# Nanobody substitutions against ribosomal protein bL17

The target is large ribosomal subunit protein bL17 from Flavobacteriales incertae sedis.

Target sequence: MRHKKKINHLGRKVGHRKNLIANMACSLITNKSNSINTTLSKAKELRKFIEPLFTISKNNNTHSHRILFSYLKSKFAIYHLFKNITPKIIERYGGYTRIIKIGSRLGDGAKTAIIELVV

Starting nanobody, numbered sequentially along the chain: EVQLVESGGGLVQPGGSLRLSCTTSTSSLDDYAFGWYRQAPGKQRELVASIIGGDYTDYADSMKGRFTISRDNARNTVFLEMNNLTTEDTAVYYCNAINISSPGYPPEYWGQGTQVTVSS

Every structure and binding outcome here is predicted by computer rather than measured.

## Y56P and T57I

In the binder's CDR2, Tyr56 rests against target Lys48 and Phe49 and makes a backbone hydrogen bond to Tyr71, while Thr57 makes one to Lys18. What do proline and isoleucine do here?

The pair is predicted to be severely damaging, and no reliable pose emerges. Proline may distort the backbone, but neither substitution is tested alone. The starting design remains the template, the best design so far.

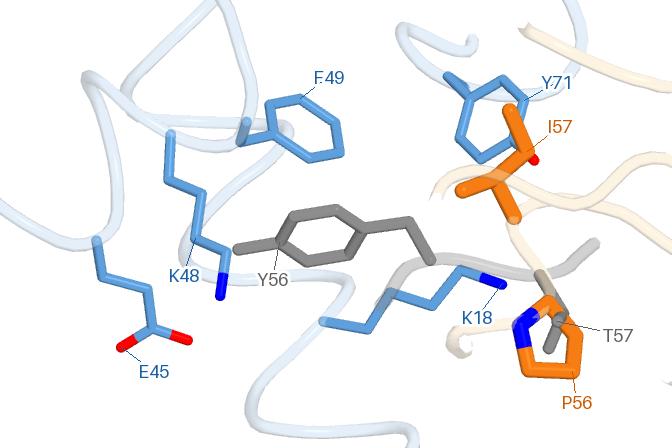
Y56P and T57I overlaid on the earlier pose near Lys18, Lys48, Phe49 and Tyr71, with old side chains gray, new ones orange and target residues blue. Throughout, dashed lines are the polar contacts of just the one model drawn; the text counts only contacts that most of the models share.

## G104R

Gly104 in CDR3 hydrogen-bonds through its backbone to target Lys58. How does arginine compare?

It is predicted to be tolerated, and the template stands. Arg104 forms a salt bridge with target Glu91 and leans on Tyr93, perhaps offsetting lost contacts with Lys58.

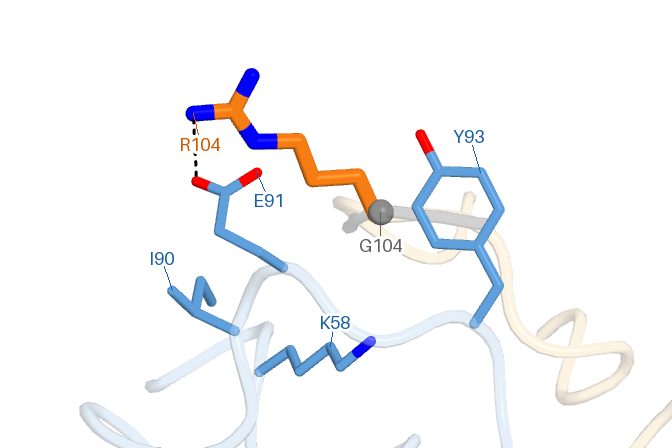
G104R with target Lys58, Glu91 and Tyr93.

## I51V

Ile51 in CDR2 only grazes target Tyr71. Does a shorter side chain matter?

Predicted binding is essentially unchanged, so the template keeps isoleucine. Valine grazes Tyr71 too, suggesting that the missing carbon contributes little.

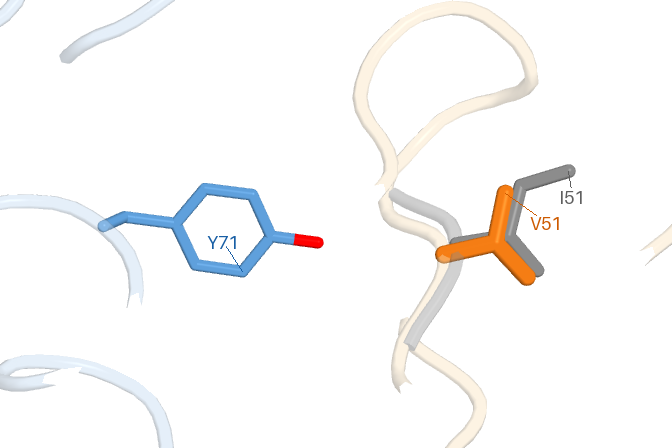
I51V with target Tyr71.

## Y56F

The binder's Tyr56 lies against helical target residues Lys48 and Phe49. What happens without its hydroxyl?

The substitution is predicted to be advantageous and enters the template. Phe56 keeps the same contacts, including the backbone bond to Tyr71, so these do not explain the gain. A less polar ring may suit the patch.

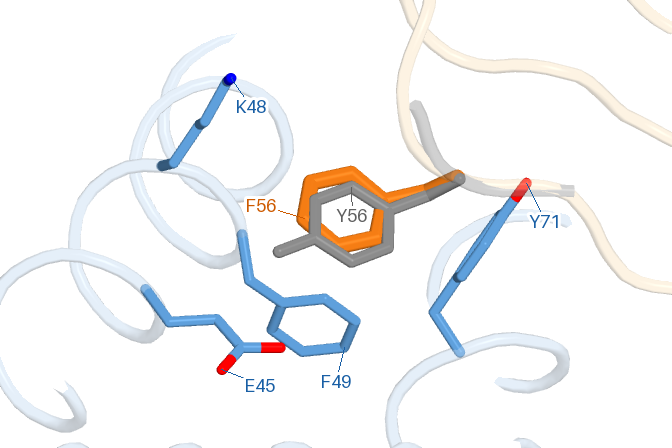
Y56F with target Lys48, Phe49 and Tyr71.

## E108L

Glu108 in CDR3 hydrogen-bonds to target Asn61 and touches His63. How does leucine fare?

This variant is less likely to bind, by the model, and is dropped. Leu108 still meets His63 but loses the hydrogen bond. A greasy side chain may fit poorly among these polar neighbors.

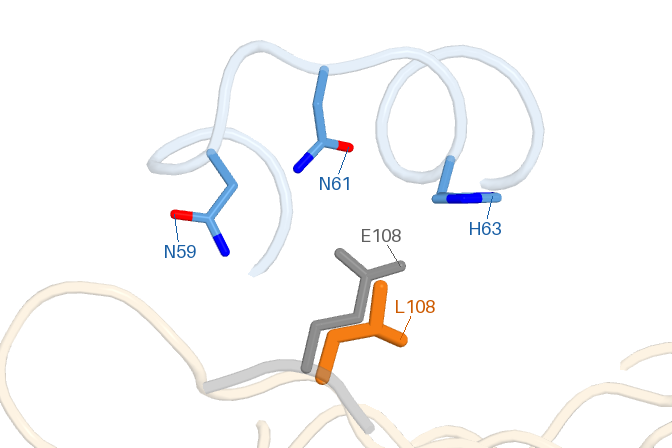
E108L with target Asn61 and His63.

## G104L

This round returns to binder Gly104 and its backbone bond to target Lys58. What does leucine bring?

It is predicted to destabilize the complex greatly, so glycine stays. Leu104 lies against target Glu91 without complementing its charge, and binder Tyr105 leaves Lys58 and Ile90. Unlike arginine, leucine seems to disturb the loop without compensation.

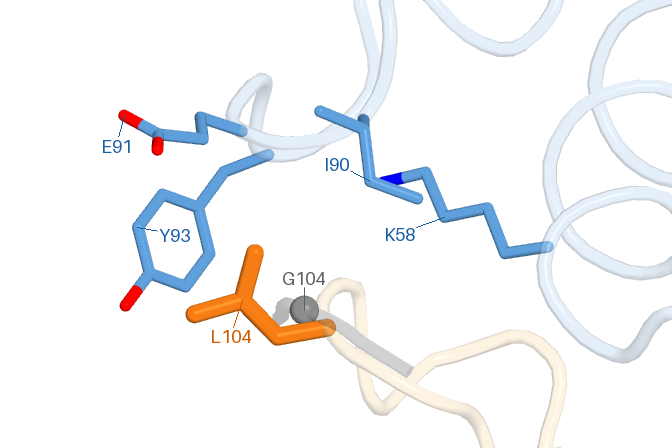
G104L with target Lys58, Ile90 and Glu91.

## D58T

Asp58 in CDR2 forms salt bridges with target Lys18 and Lys73 and sits against Ser70 and Tyr71. What follows from a neutral threonine?

The model finds binding more likely, and D58T joins the template. Thr58 keeps the packing on Ser70 and Tyr71 and hydrogen-bonds to the Ser70 backbone. Binder Asp61 now pairs with Lys73, and Ile51 gains a backbone bond to Tyr71. Together these may outweigh the lost salt bridges.

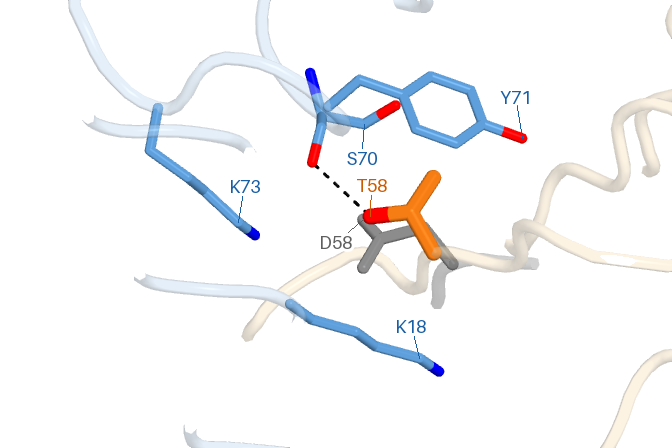
D58T with target Lys18, Ser70, Tyr71 and Lys73.

## P106V

Pro106 in CDR3 nestles against target Thr55 and Asn59, with a backbone bond to the latter. What if valine replaces the ring?

The change is predicted to be damaging and is set aside. Val106 keeps those contacts and adds Lys58, but binder Tyr105 loses Lys58 and Ile90. Proline's rigidity probably helps position the loop.

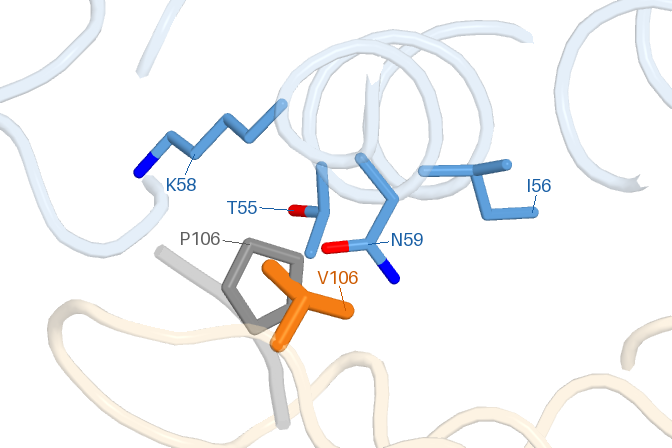
P106V with target Thr55, Lys58 and Asn59.

## F56K

Binder Phe56 covers target Lys48 and Phe49. How does lysine behave there?

Lysine is predicted to destabilize the complex, so phenylalanine remains. Lys56 reaches the same residues, but binder Asp55 loses its salt bridge to Lys48, and Ile51 its bond to Tyr71. A positive charge beside Lys48 is a plausible cause.

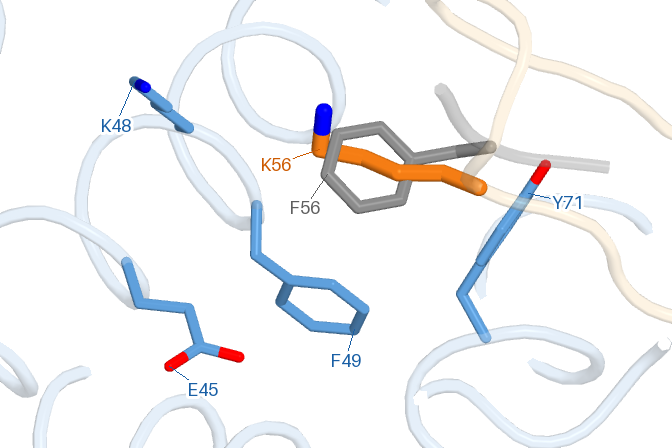
F56K with target Lys48, Phe49 and Tyr71.

## I100M

Ile100 in CDR3 sits on target Pro52 and Ile56, a hydrophobic helical patch. What does methionine do?

By the model, binding becomes less likely, and the template is unchanged. Met100 keeps those contacts and adds Thr55, so lost contact is not the explanation. Its flexible chain may fit less snugly.

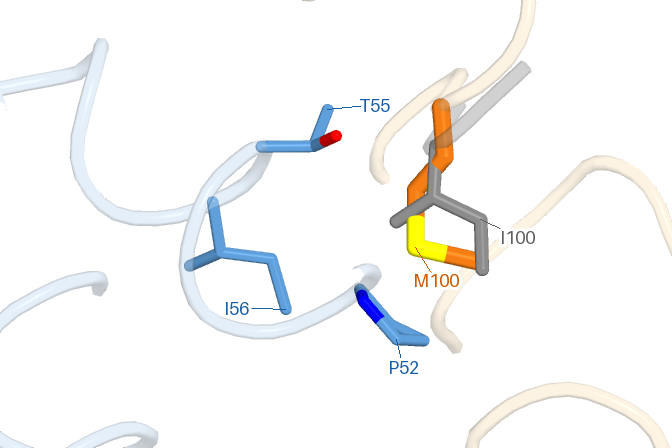
I100M with target Pro52, Thr55 and Ile56.

## T57W and E108S

In the template, Thr57 of CDR2 only brushes target Lys18 and Tyr71, while Glu108 of CDR3 touches His63. What comes of enlarging one and shrinking the other?

Together they are predicted to stabilize the complex, and both are carried forward. Trp57 reaches target Val14 and makes a backbone bond to Lys18, while Ser108 scarcely meets His63. New hydrophobic contact could help, but the credit cannot be divided.

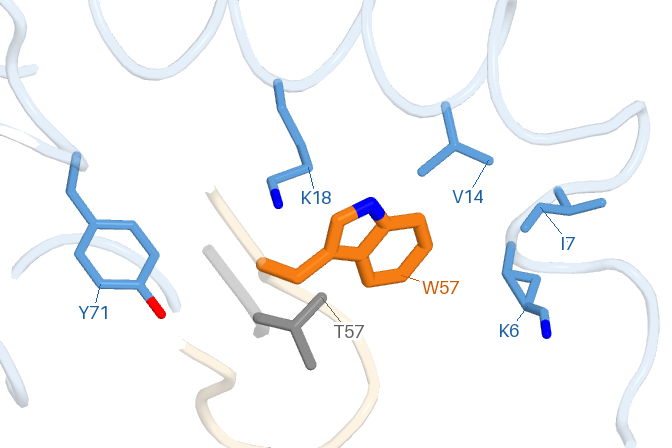
T57W with target Val14, Lys18 and Tyr71.

## I51L

Binder Ile51 now has a backbone hydrogen bond to target Tyr71. How does its isomer leucine compare?

Leucine makes binding far less likely, by the model, and is not kept. The bond disappears, leaving only a glancing contact. Since valine was tolerated earlier, branching next to the backbone may help hold CDR2 in shape.

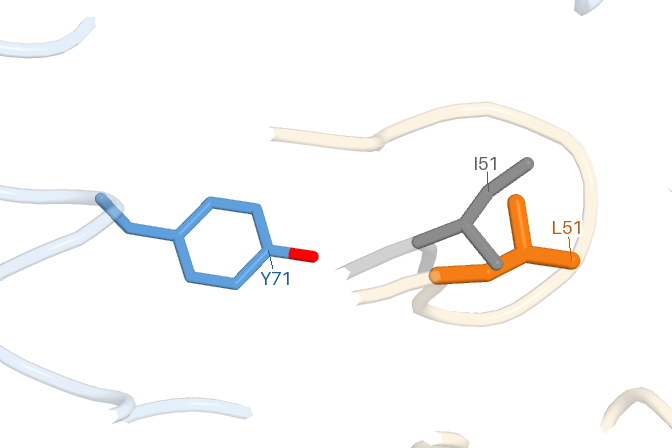
I51L with target Tyr71.

## P106E

Binder Pro106 rests on target Thr55 and Asn59. What about glutamate?

The prediction is severe damage, so proline stays. Glu106 retains the backbone bond to Asn59 but none of the packing. As with valine, the loop may miss proline's constraint, and here it also loses nonpolar contact.

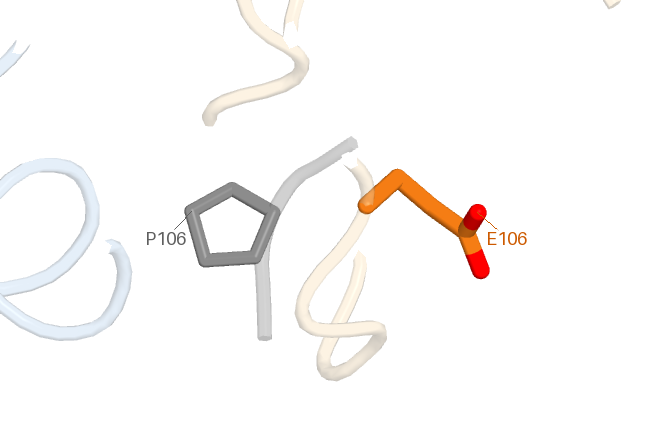
P106E with the old binder overlaid on the new pose, where no target residue is near enough to be drawn.

## G104V

Binder Gly104 now lies just within reach of target Lys58 and Tyr93. What effect does valine have?

It is predicted to be damaging and is discarded. Val104 gains contact with Tyr93, so the contacts give no clear explanation. The loop may need glycine's freedom unless something like arginine's salt bridge compensates.

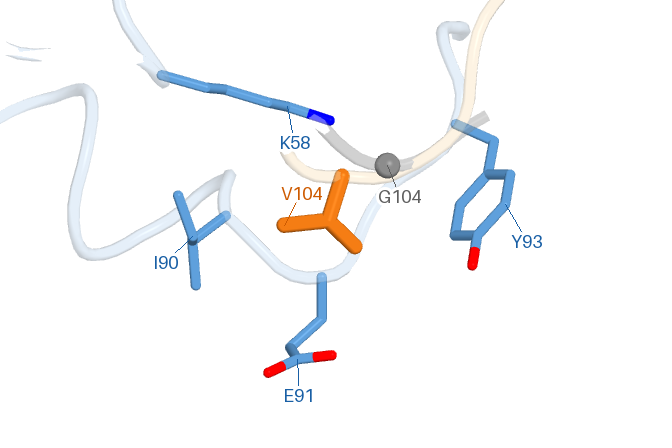
G104V with target Lys58, Glu91 and Tyr93.

## D55N

Asp55 in CDR2 forms a salt bridge with target Lys48. How much does its charge matter?

Asparagine is predicted to be tolerated, with no gain, and the template keeps aspartate. Asn55 has no stable target contact, and binder Ile52 loses a backbone bond to Tyr71. The salt bridge apparently adds little.

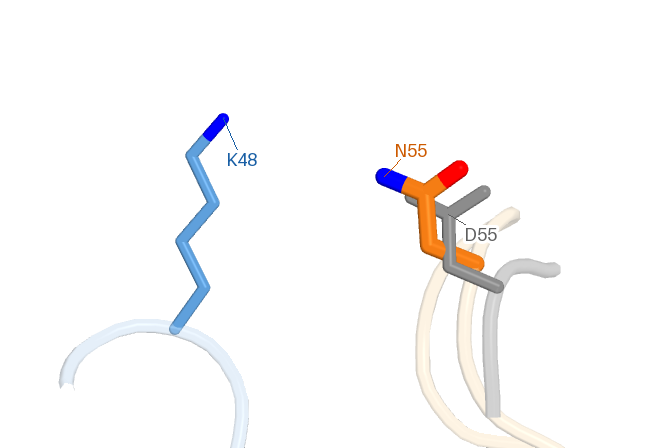
D55N with target Lys48.

## I98L

Ile98 in CDR3 touches both target Ile56 and His63. What changes when its branch moves?

Leucine is predicted to destabilize the complex and is left out. Leu98 meets only Ile56, and in CDR2, Phe56 loses target Glu45 and Trp57 its bond to Lys18. The altered shape may shift how the binder sits.

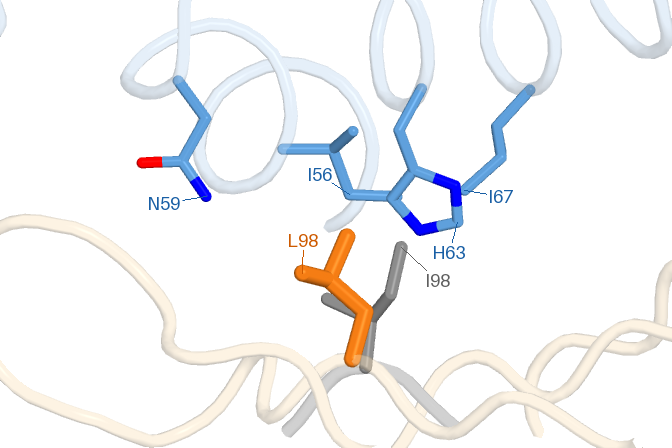
I98L with target Ile56 and His63.

## N96S and I100A

In CDR3, Asn96 hydrogen-bonds to target His63, and Ile100 covers Pro52 and Ile56. What happens when both shrink?

The pair is less likely to bind, by the model, and the template holds. Ser96 keeps the hydrogen bond, while Ala100 keeps its neighbors and adds a backbone bond to Thr55. Binder Trp57 loses its bond to Lys18. Alanine may underfill the patch, though neither substitution is isolated.

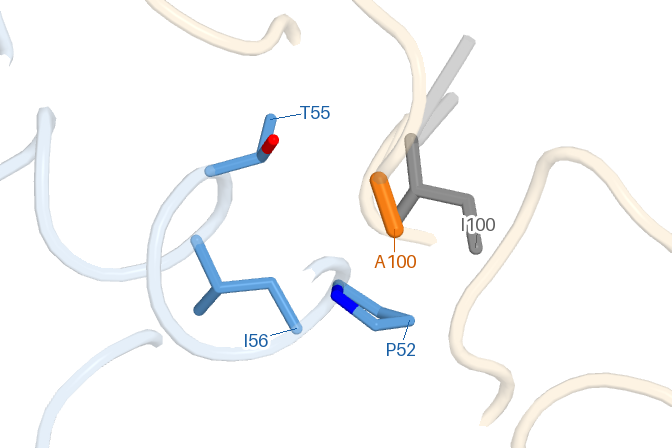
I100A with target Pro52, Thr55 and Ile56.

## The final design

The best design carries Y56F, T57W, D58T and E108S. It is far more likely to bind than the starting nanobody, by the model, and its interface is predicted with confidence.

Final sequence: EVQLVESGGGLVQPGGSLRLSCTTSTSSLDDYAFGWYRQAPGKQRELVASIIGGDFWTYADSMKGRFTISRDNARNTVFLEMNNLTTEDTAVYYCNAINISSPGYPPSYWGQGTQVTVSS

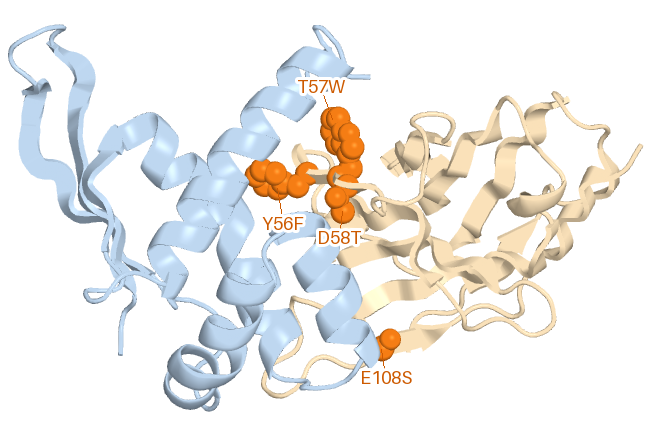
The final complex, with the target pale blue, the binder pale orange and the substituted side chains as orange spheres.

## What bL17 wants from a binder

In CDR2, the predictions favor hydrogen bonds from binder Ser50, Ile51 and Ile52 to target Tyr71, with a β-branched residue at 51. They favor phenylalanine at 56 against target Lys48 and Phe49, and threonine at 58 beside Ser70. Trp57 over target Val14 is favored together with Ser108, while the charge at 55 appears optional.

In CDR3, they favor isoleucines at 98 and 100 on the target's Pro52 and Ile56 patch, and Pro106 against Thr55 and Asn59. Position 104 suits glycine or tolerates arginine, and Tyr105 is best left resting on target Lys58 and Ile90. Binder Tyr37, Asn96 and Trp110 surround target His63, though none is varied alone.

The predictions disfavor leucine at 51, 98, 104 or 108, lysine at 56, methionine at 100, valine at 104 or 106, and glutamate at 106. The pairs Y56P with T57I and N96S with I100A are also disfavored. Overall, side-chain fit and loop shape seem to matter more than added contacts.